# Fitting a Helical Minibinder to a Bosea STAS/SEC14 Protein

A site that mixes exposed hydrophobic side chains with charged ones poses a double problem: a binder must cover the oily surface while leaving each charge with water or a partner. The STAS/SEC14 domain-containing protein from Bosea presents such a site to a 67-residue, three-helix minibinder. All structures and binding effects here are model predictions, not experimental findings.

Target sequence: MFEILAAPDHVAAYRLTGTLTEADLDGVVADLEDRLSRHEKLGILADLTGFEDMTFRAGLKDVRYGLSMVRRLKRFPREAVVTDKGWIESFAAIANPIIPHVEVKCFKPAEFDAALAWASEIEGGPEA

Starting binder: SLIKLSSLIILRQLGEKNGGPAVQRRVAARMAALRRAVLENAYRDPAKSDRLIAEYERFLDELEAAQ

Structure prediction before any mutation:
């Protein structure tokens, strides 16, 4: 299941819970592309606190979408990941040097407001 | 984005259904190599990056068909 979280218009904030499906991913992609049509750069927040898994087809679709985005990475200067799961934290911690245009940072669930503020502090965003 | 996380989940599911650790290692190595090559060329050689993306997509199609 996915849910769009309250955030500034230039921040794409999503909560992903349980097993992510293709339909959930389609919803995330639709909202993300709509926001990209309004803003040159987006902050990203992914709340993965309740995330457990994704279907094989959703996983394939996500990888394919990621491949379509490789020349738009400069449009996502900051990506905040909210989680208390060690395996997700480990993944976020090794996210770059391979992706030098995107800063990825992991936050605990108690730090949600800090995560949102950090993701919103990008070029062209509204004043804090 | 989530490419690395999605790749990990795909590999776990393949290991559970189809080939165990040996297949999982071969697929992981191939996906990591393709991802690295795509990203290394994304801005400096877009035509090469696009050819590598097409190769990656064909590999994903093979994985999907094997399920």
């Amino acid at each position: 299941m996915f849910e769009i979280l309250a955030a500034p218009d230039h921040v794409a904030a999503y909560r992903l819970t349980g097993t992510l499906t293709e339909a959930d991913l389609d919803g995330v992609v639709a909202d993300l592309e709509d926001r990209l049509s309004r803003h040159e750069k987006l902050g990203i927040l992914a709340d993965l606190t309740g995330f457990e898994d994704m279907t094989f087809r959703a996983g394939l679709k996500d990888v394919r979408y990621g491949l379509s985005m490789v020349r738009r990475l400069k449009r996502f200067p900051r990506e905040a990941v909210v989680t208390d799961k060690g395996w997700i934290e480990s993944f976020a911690a090794i996210a770059n040097p391979i992706i030098p245009h995107v800063e990825v940072k992991c936050f605990k669930p108690a730090e949600f407001d800090a995560a949102l503020a950090w993701a919103s502090e990008i070029e062209g965003g509204p004043e804090a | 984005s989530l490419i690395k996380l999605s790749s990990l989940i795909i590999l776990r599911q393949l290991g559970e259904k189809n080939g165990g650790p040996a297949v999982q290692r071969r697929v992981a190595a191939r996906m990591a190599a393709l991802r690295r090559a795509v990203l290394e060329n994304a801005y400096r050689d877009p035509a090469k990056s696009d050819r590598l993306i097409a190769e990656y997509e064909r590999f994903l199609d093979e994985l999907e068909a094997a399920q």

Each trial is compared with the current lead, which is initially the starting binder.

## Trial 1: S1Y, Q13L and I53W

With S1Y, Q13L and I53W together, predicted affinity falls sharply. In the current lead, terminal Ser1 grazes target Glu79, Gln13 in helix 1 hydrogen-bonds to the backbone of target Met54 and Phe56, and Ile53 in helix 3 rests against target Leu67.

The variant cannot be placed reliably, so its contacts are unknown. A leucine side chain cannot form glutamine's hydrogen bonds, and the two large rings may be hard to accommodate, but no single mutation can be blamed. All three are dropped.

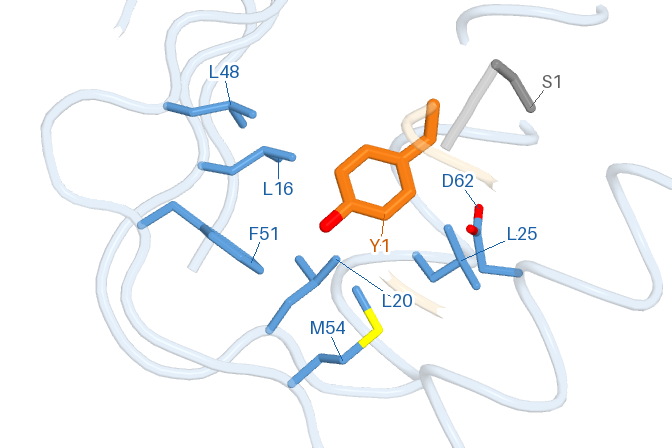
S1Y with the variant overlaid on the earlier pose, showing the old side chain in gray, the new in orange, and target residues including Phe51, Met54 and Asp62 in blue. These views use one predicted model apiece and draw its polar contacts as dashes; the text goes by what most predictions agree on, which may be fewer bonds.

## Trial 2: L8H

L8H is expected to help. Leu8 in binder helix 1 touches target Phe91, whereas histidine meets both Phe91 and Trp87. A flat ring plausibly fits this aromatic pair better than a branched aliphatic chain does. His8 joins the current lead.

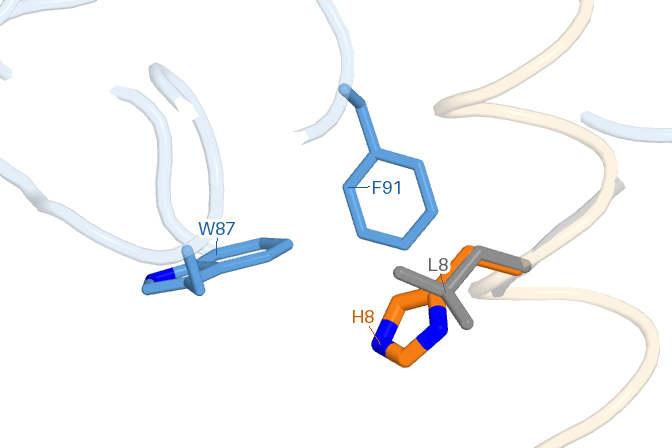
L8H beside target Trp87 and Phe91.

## Trial 3: H8Y

H8Y is predicted to be neutral. Tyrosine lies against target Trp87 and Phe91 just as histidine does, suggesting that a ring matters more here than histidine's particular chemistry. His8 stays.

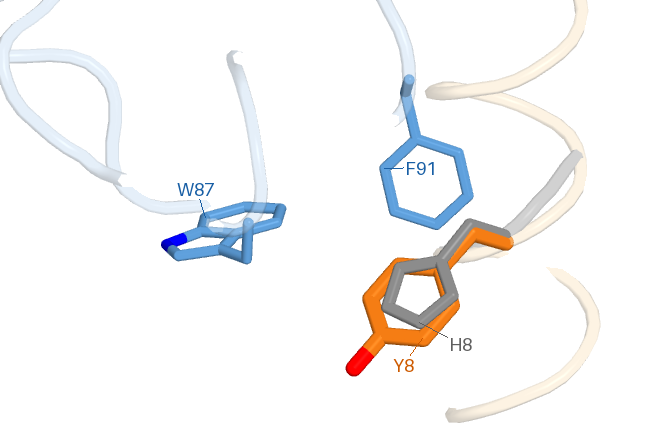
H8Y with target Trp87 and Phe91.

## Trial 4: E57K

Predicted affinity hardly moves with E57K. Glu57 in binder helix 3 leans on target Arg64 and forms a salt bridge with it, while lysine only brushes target Arg64 and Leu67. Tolerance of a charge reversal suggests that this bridge adds little, perhaps because binder Asp61 and Glu64 can also pair with that arginine. The mutation is not adopted.

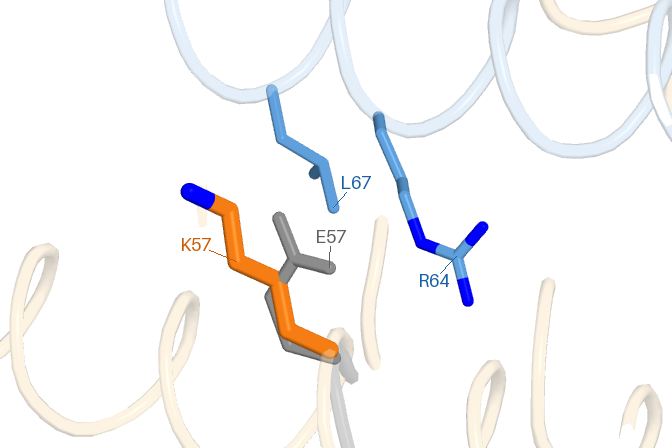
E57K near target Arg64 and Leu67.

## Trial 5: E64D

E64D is predicted to be harmless, but brings no gain. Glu64, late in binder helix 3, forms salt bridges with target Arg57 and Arg64. The shorter aspartate keeps the Arg57 bridge and the contact with target Leu60, but no longer pairs with Arg64. Again, an individual bridge to that arginine appears dispensable. The current lead retains Glu64.

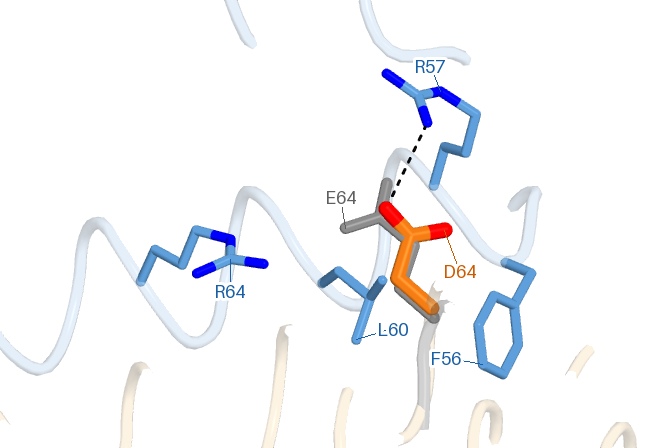
E64D among target Phe56, Arg57, Leu60 and Arg64.

## Trial 6: L14F

The predicted effect of L14F is positive. Both side chains contact target Phe56 from helix 1, but phenylalanine offers ring-to-ring packing, a possible source of the gain. Other contacts shift too: binder Leu2 reaches target Ala92, while binder Ser6 leaves target Met54 and Gly59, and binder Ile10 leaves target Leu60. Phe14 is carried forward.

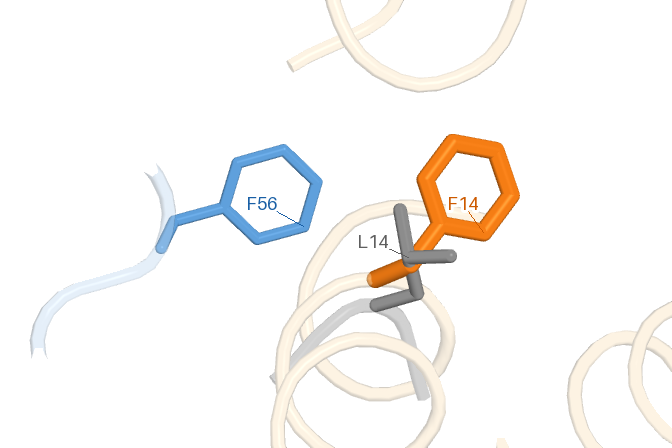
L14F next to target Phe56.

## Trial 7: S6I

S6I is expected to hurt. Ser6 in binder helix 1 hydrogen-bonds to target Asp62. Isoleucine adds contact with target Met54 and Gly59 but gives up that bond, amid gains and losses elsewhere. Putting hydrocarbon against a carboxylate in place of its hydrogen-bond partner probably costs more than the extra packing returns. Ser6 is kept.

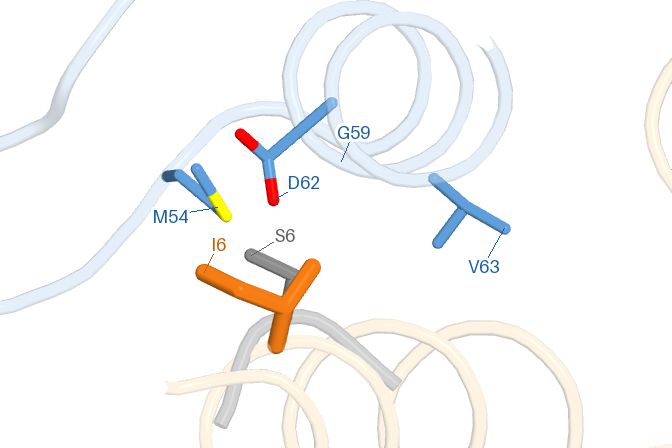
S6I with target Met54, Gly59, Asp62 and Val63.

## Trial 8: Q67L

Predicted affinity falls with Q67L. The binder's last residue touches target Phe56 as either glutamine or leucine, and binder Glu40 gains a contact with target Ile98. These contacts do not explain the decline. Gln67 remains.

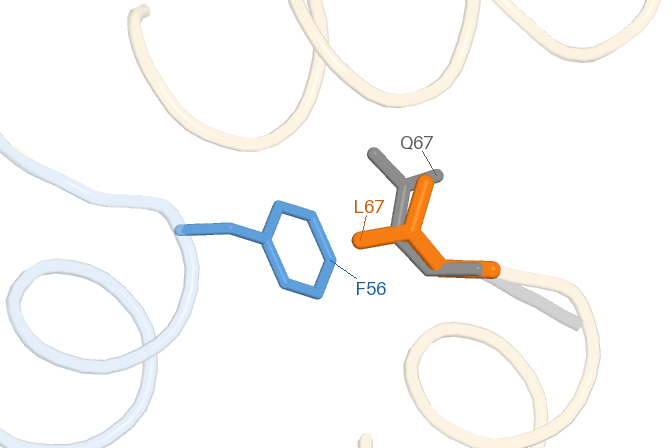
Q67L beside target Phe56.

## Trial 9: L60Y

L60Y is predicted to be strongly deleterious. The binder's Leu60, in helix 3, nestles against the target's Leu60, Val63 and Arg64. Tyrosine keeps the first two partners but loses Arg64, although binder Ile10 regains target Leu60. A longer, rigid side chain with a polar tip probably fits this largely aliphatic spot poorly. The current lead keeps leucine.

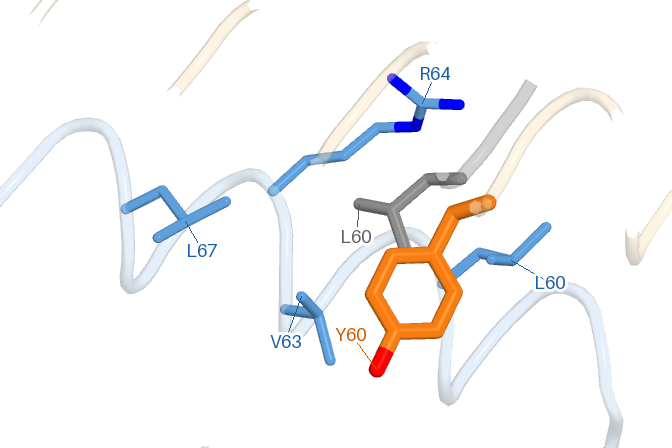
Binder mutation L60Y facing target Leu60, Val63, Arg64 and Leu67.

## Trial 10: H8Y

Tried in the lead that now carries Phe14, H8Y leaves predicted affinity about the same. Here binder His8 touches only target Phe91, and tyrosine restores the contact with Trp87. Since that brings no clear benefit, reaching Trp87 is unlikely to be the whole reason a ring suits this position. His8 is retained.

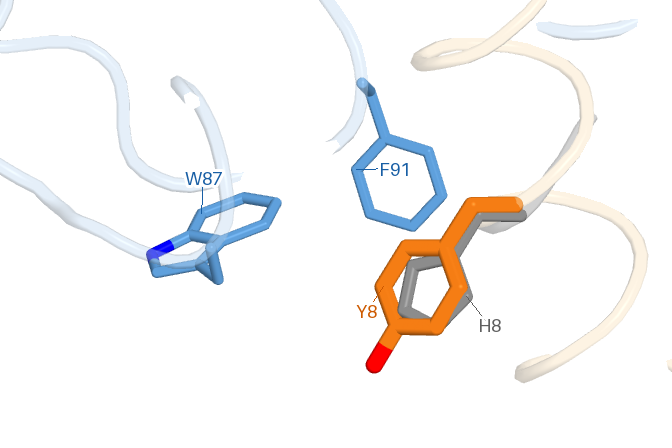
H8Y against target Trp87 and Phe91.

## Trial 11: V38M

V38M has a negative predicted effect. Val38 in binder helix 2 sits against target Val70, and methionine extends to Leu67 as well. Binder Ile53 gains target Val70, but binder Ala42 loses it, and binder Tyr43 and Pro46 lose their packing against target Arg71. The longer chain may prop the neighboring loop away from the surface. Val38 stays.

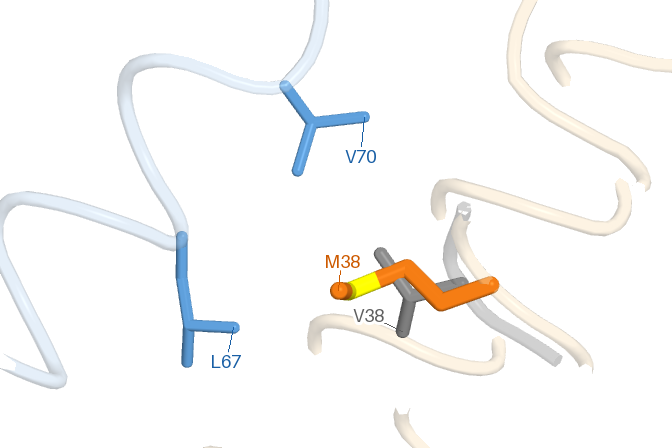
V38M near target Leu67 and Val70.

## Trial 12: S6W

S6W is predicted to be harmful. Like serine, tryptophan hydrogen-bonds to target Asp62, and it also reaches target Phe51 and Met54. A missing hydrogen bond therefore cannot explain both setbacks at position 6. Isoleucine and tryptophan are both bulkier than serine, so limited room is the likelier shared cause. Ser6 remains in place.

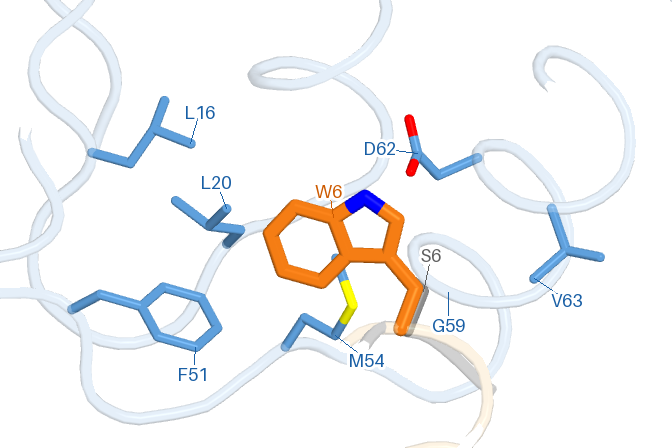
S6W amid target residues including Phe51, Met54 and Asp62.

## Trial 13: K4P

Predicted affinity rises with K4P. Binder Lys4 contacts target Phe91 and Ile94 and hydrogen-bonds to the Ile94 backbone. Proline gives up that bond and settles against target Ile94 and Ala95. Elsewhere, binder Arg35 and Tyr43 gain target Ile98 and His101 respectively, while binder Leu2 and Ile3 lose some packing.

Proline disrupts the middle of a helix but is often comfortable in the first turn, where this one sits. It may steady the start of helix 1 while presenting a compact nonpolar surface. Pro4 enters the current lead.

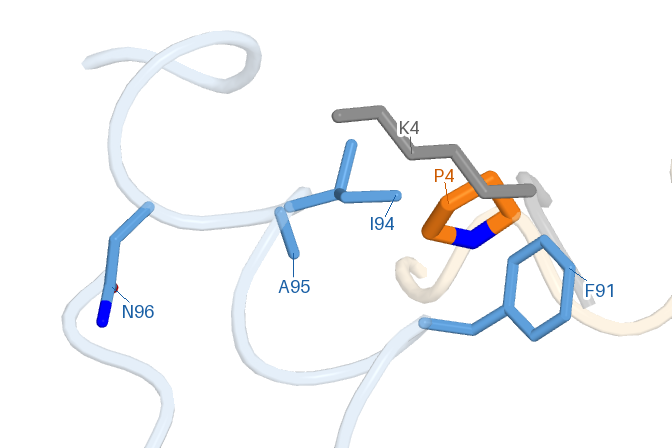
K4P with target Phe91, Ile94, Ala95 and Asn96.

## Trial 14: P4E

P4E is expected to hurt binding. Glutamate keeps target Ala95 but trades Ile94 for Phe91, and binder Ile3 and Ser6 regain some packing. Long, charged side chains of either sign now rank below proline, consistent with a preference for something compact and rigid on this nonpolar patch. Pro4 is kept.

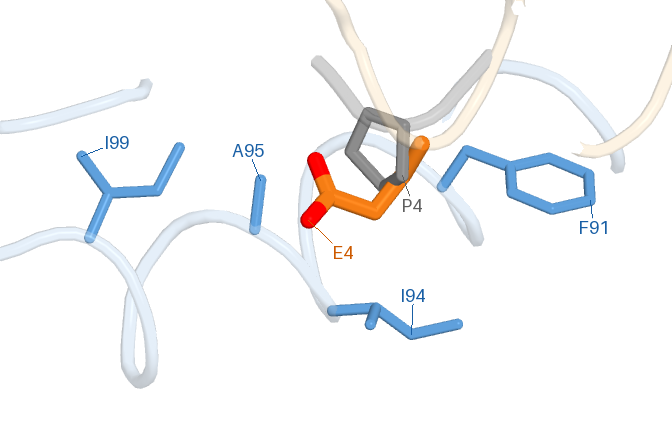
P4E near target Phe91, Ile94, Ala95 and Ile99.

## Trial 15: Y43D

The predicted effect of Y43D is negative. From the loop between binder helices 2 and 3, Tyr43 hydrogen-bonds to the backbone of target Arg71 and lies against Arg71, Lys74 and His101. Aspartate makes only a hydrogen bond to His101, and binder Leu39 and Ala42 come off target Val70. An acid might seem suited to these basic neighbors, but tyrosine's reach and broad face appear more useful. Tyr43 stays.

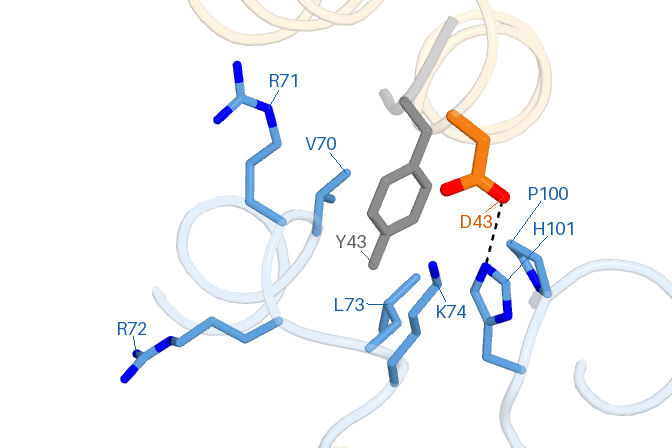
Y43D with target residues including Val70, Arg71, Lys74 and His101.

## Trial 16: L11A, A37G and E57L

Together, L11A, A37G and E57L are predicted to be beneficial. Binder positions 11, in helix 1, and 37, in helix 2, make no persistent target contact before or after. Leu57 keeps glutamate's packing against target Arg64 and Leu67 without the salt bridge. Meanwhile, binder Ile3, Ser6 and Ile10 gain contacts as Arg35, Leu39 and Ala42 lose some.

Leucine may suit target Leu67 and the hydrocarbon stem of Arg64, but the other mutations could alter how the helices settle, so the credit belongs to the set. All three are carried forward.

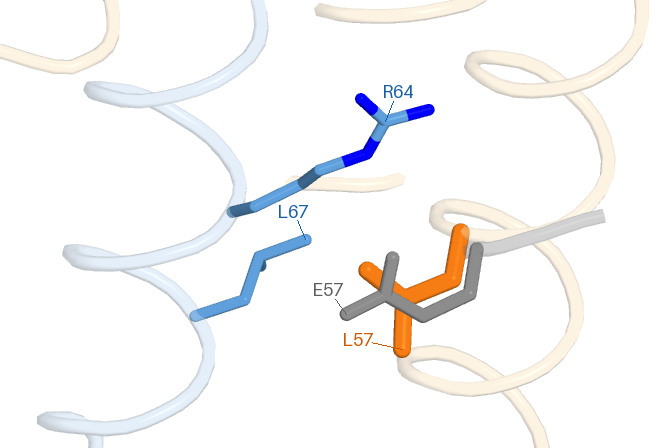
E57L beside target Arg64 and Leu67.

## Trial 17: N18H

N18H is predicted to be neutral. Neither side chain at this helix 1 position holds a contact with the target. At the binder's distant N-terminus, Ser1 and Leu2 gain hydrogen bonds to target Glu79 while Ile3 and Pro4 lose packing, changes that may offset each other. Asn18 is retained.

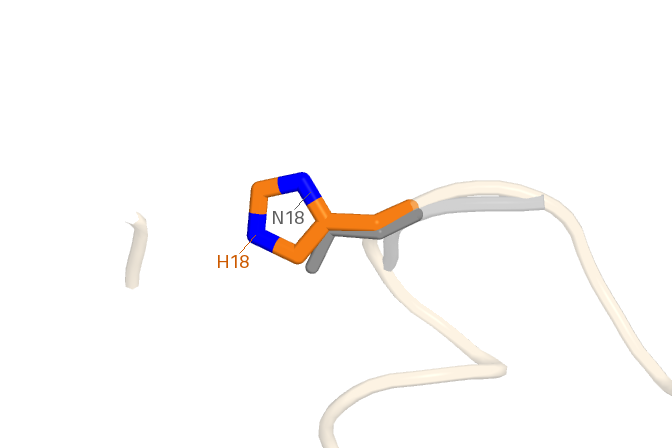
N18H, with no target residue near enough to be drawn.

## The resulting design

The best design is the lead from trial 16, carrying K4P, L8H, L11A, L14F, A37G and E57L. Its predicted binding is far better than that of the start, and its interface is modelled with confidence.

Final binder: SLIPLSSHIIARQFGEKNGGPAVQRRVAARMAALRRGVLENAYRDPAKSDRLIAEYLRFLDELEAAQ

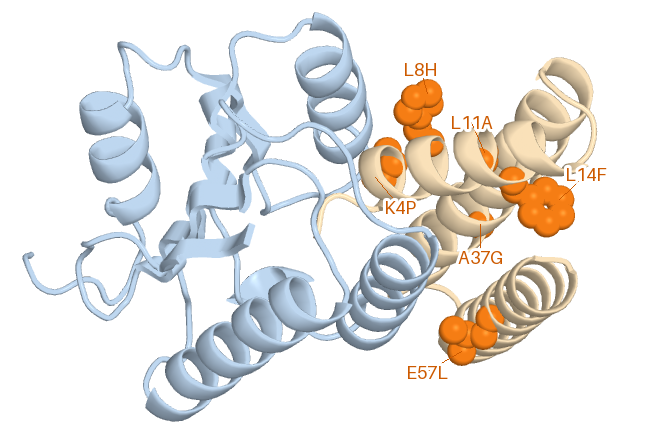
The whole final complex, with the target in pale blue, the binder in pale orange, and side chains that differ from the start as orange spheres.

## What this target wants from a binder

Along binder helix 1, the predictions favor rings facing the target's aromatic residues: histidine or tyrosine at position 8 by Trp87 and Phe91, and phenylalanine at 14 by Phe56. They also favor proline at 4 and a small serine at 6, hydrogen-bonded to target Asp62. Binder Leu5, Ile9 and Ile10 add hydrophobic packing, and Arg12 and Gln13 add polar contacts, though none was tested alone.

Along helix 3, the predictions strongly prefer leucine to tyrosine at binder position 60 and accept leucine at 57. Binder acids at 50, 61 and 64 pair with the target's arginines, although single bridges to target Arg64 seem expendable. Elsewhere in the binder, Val38, Tyr43 and Gln67 each outrank the replacement tried.

The predictions argue against added bulk at binder positions 6, 38 and 60, long charged chains at 4, and a short acid at 43. Overall, they favor side chains that fit the available space over those that simply touch more of the target.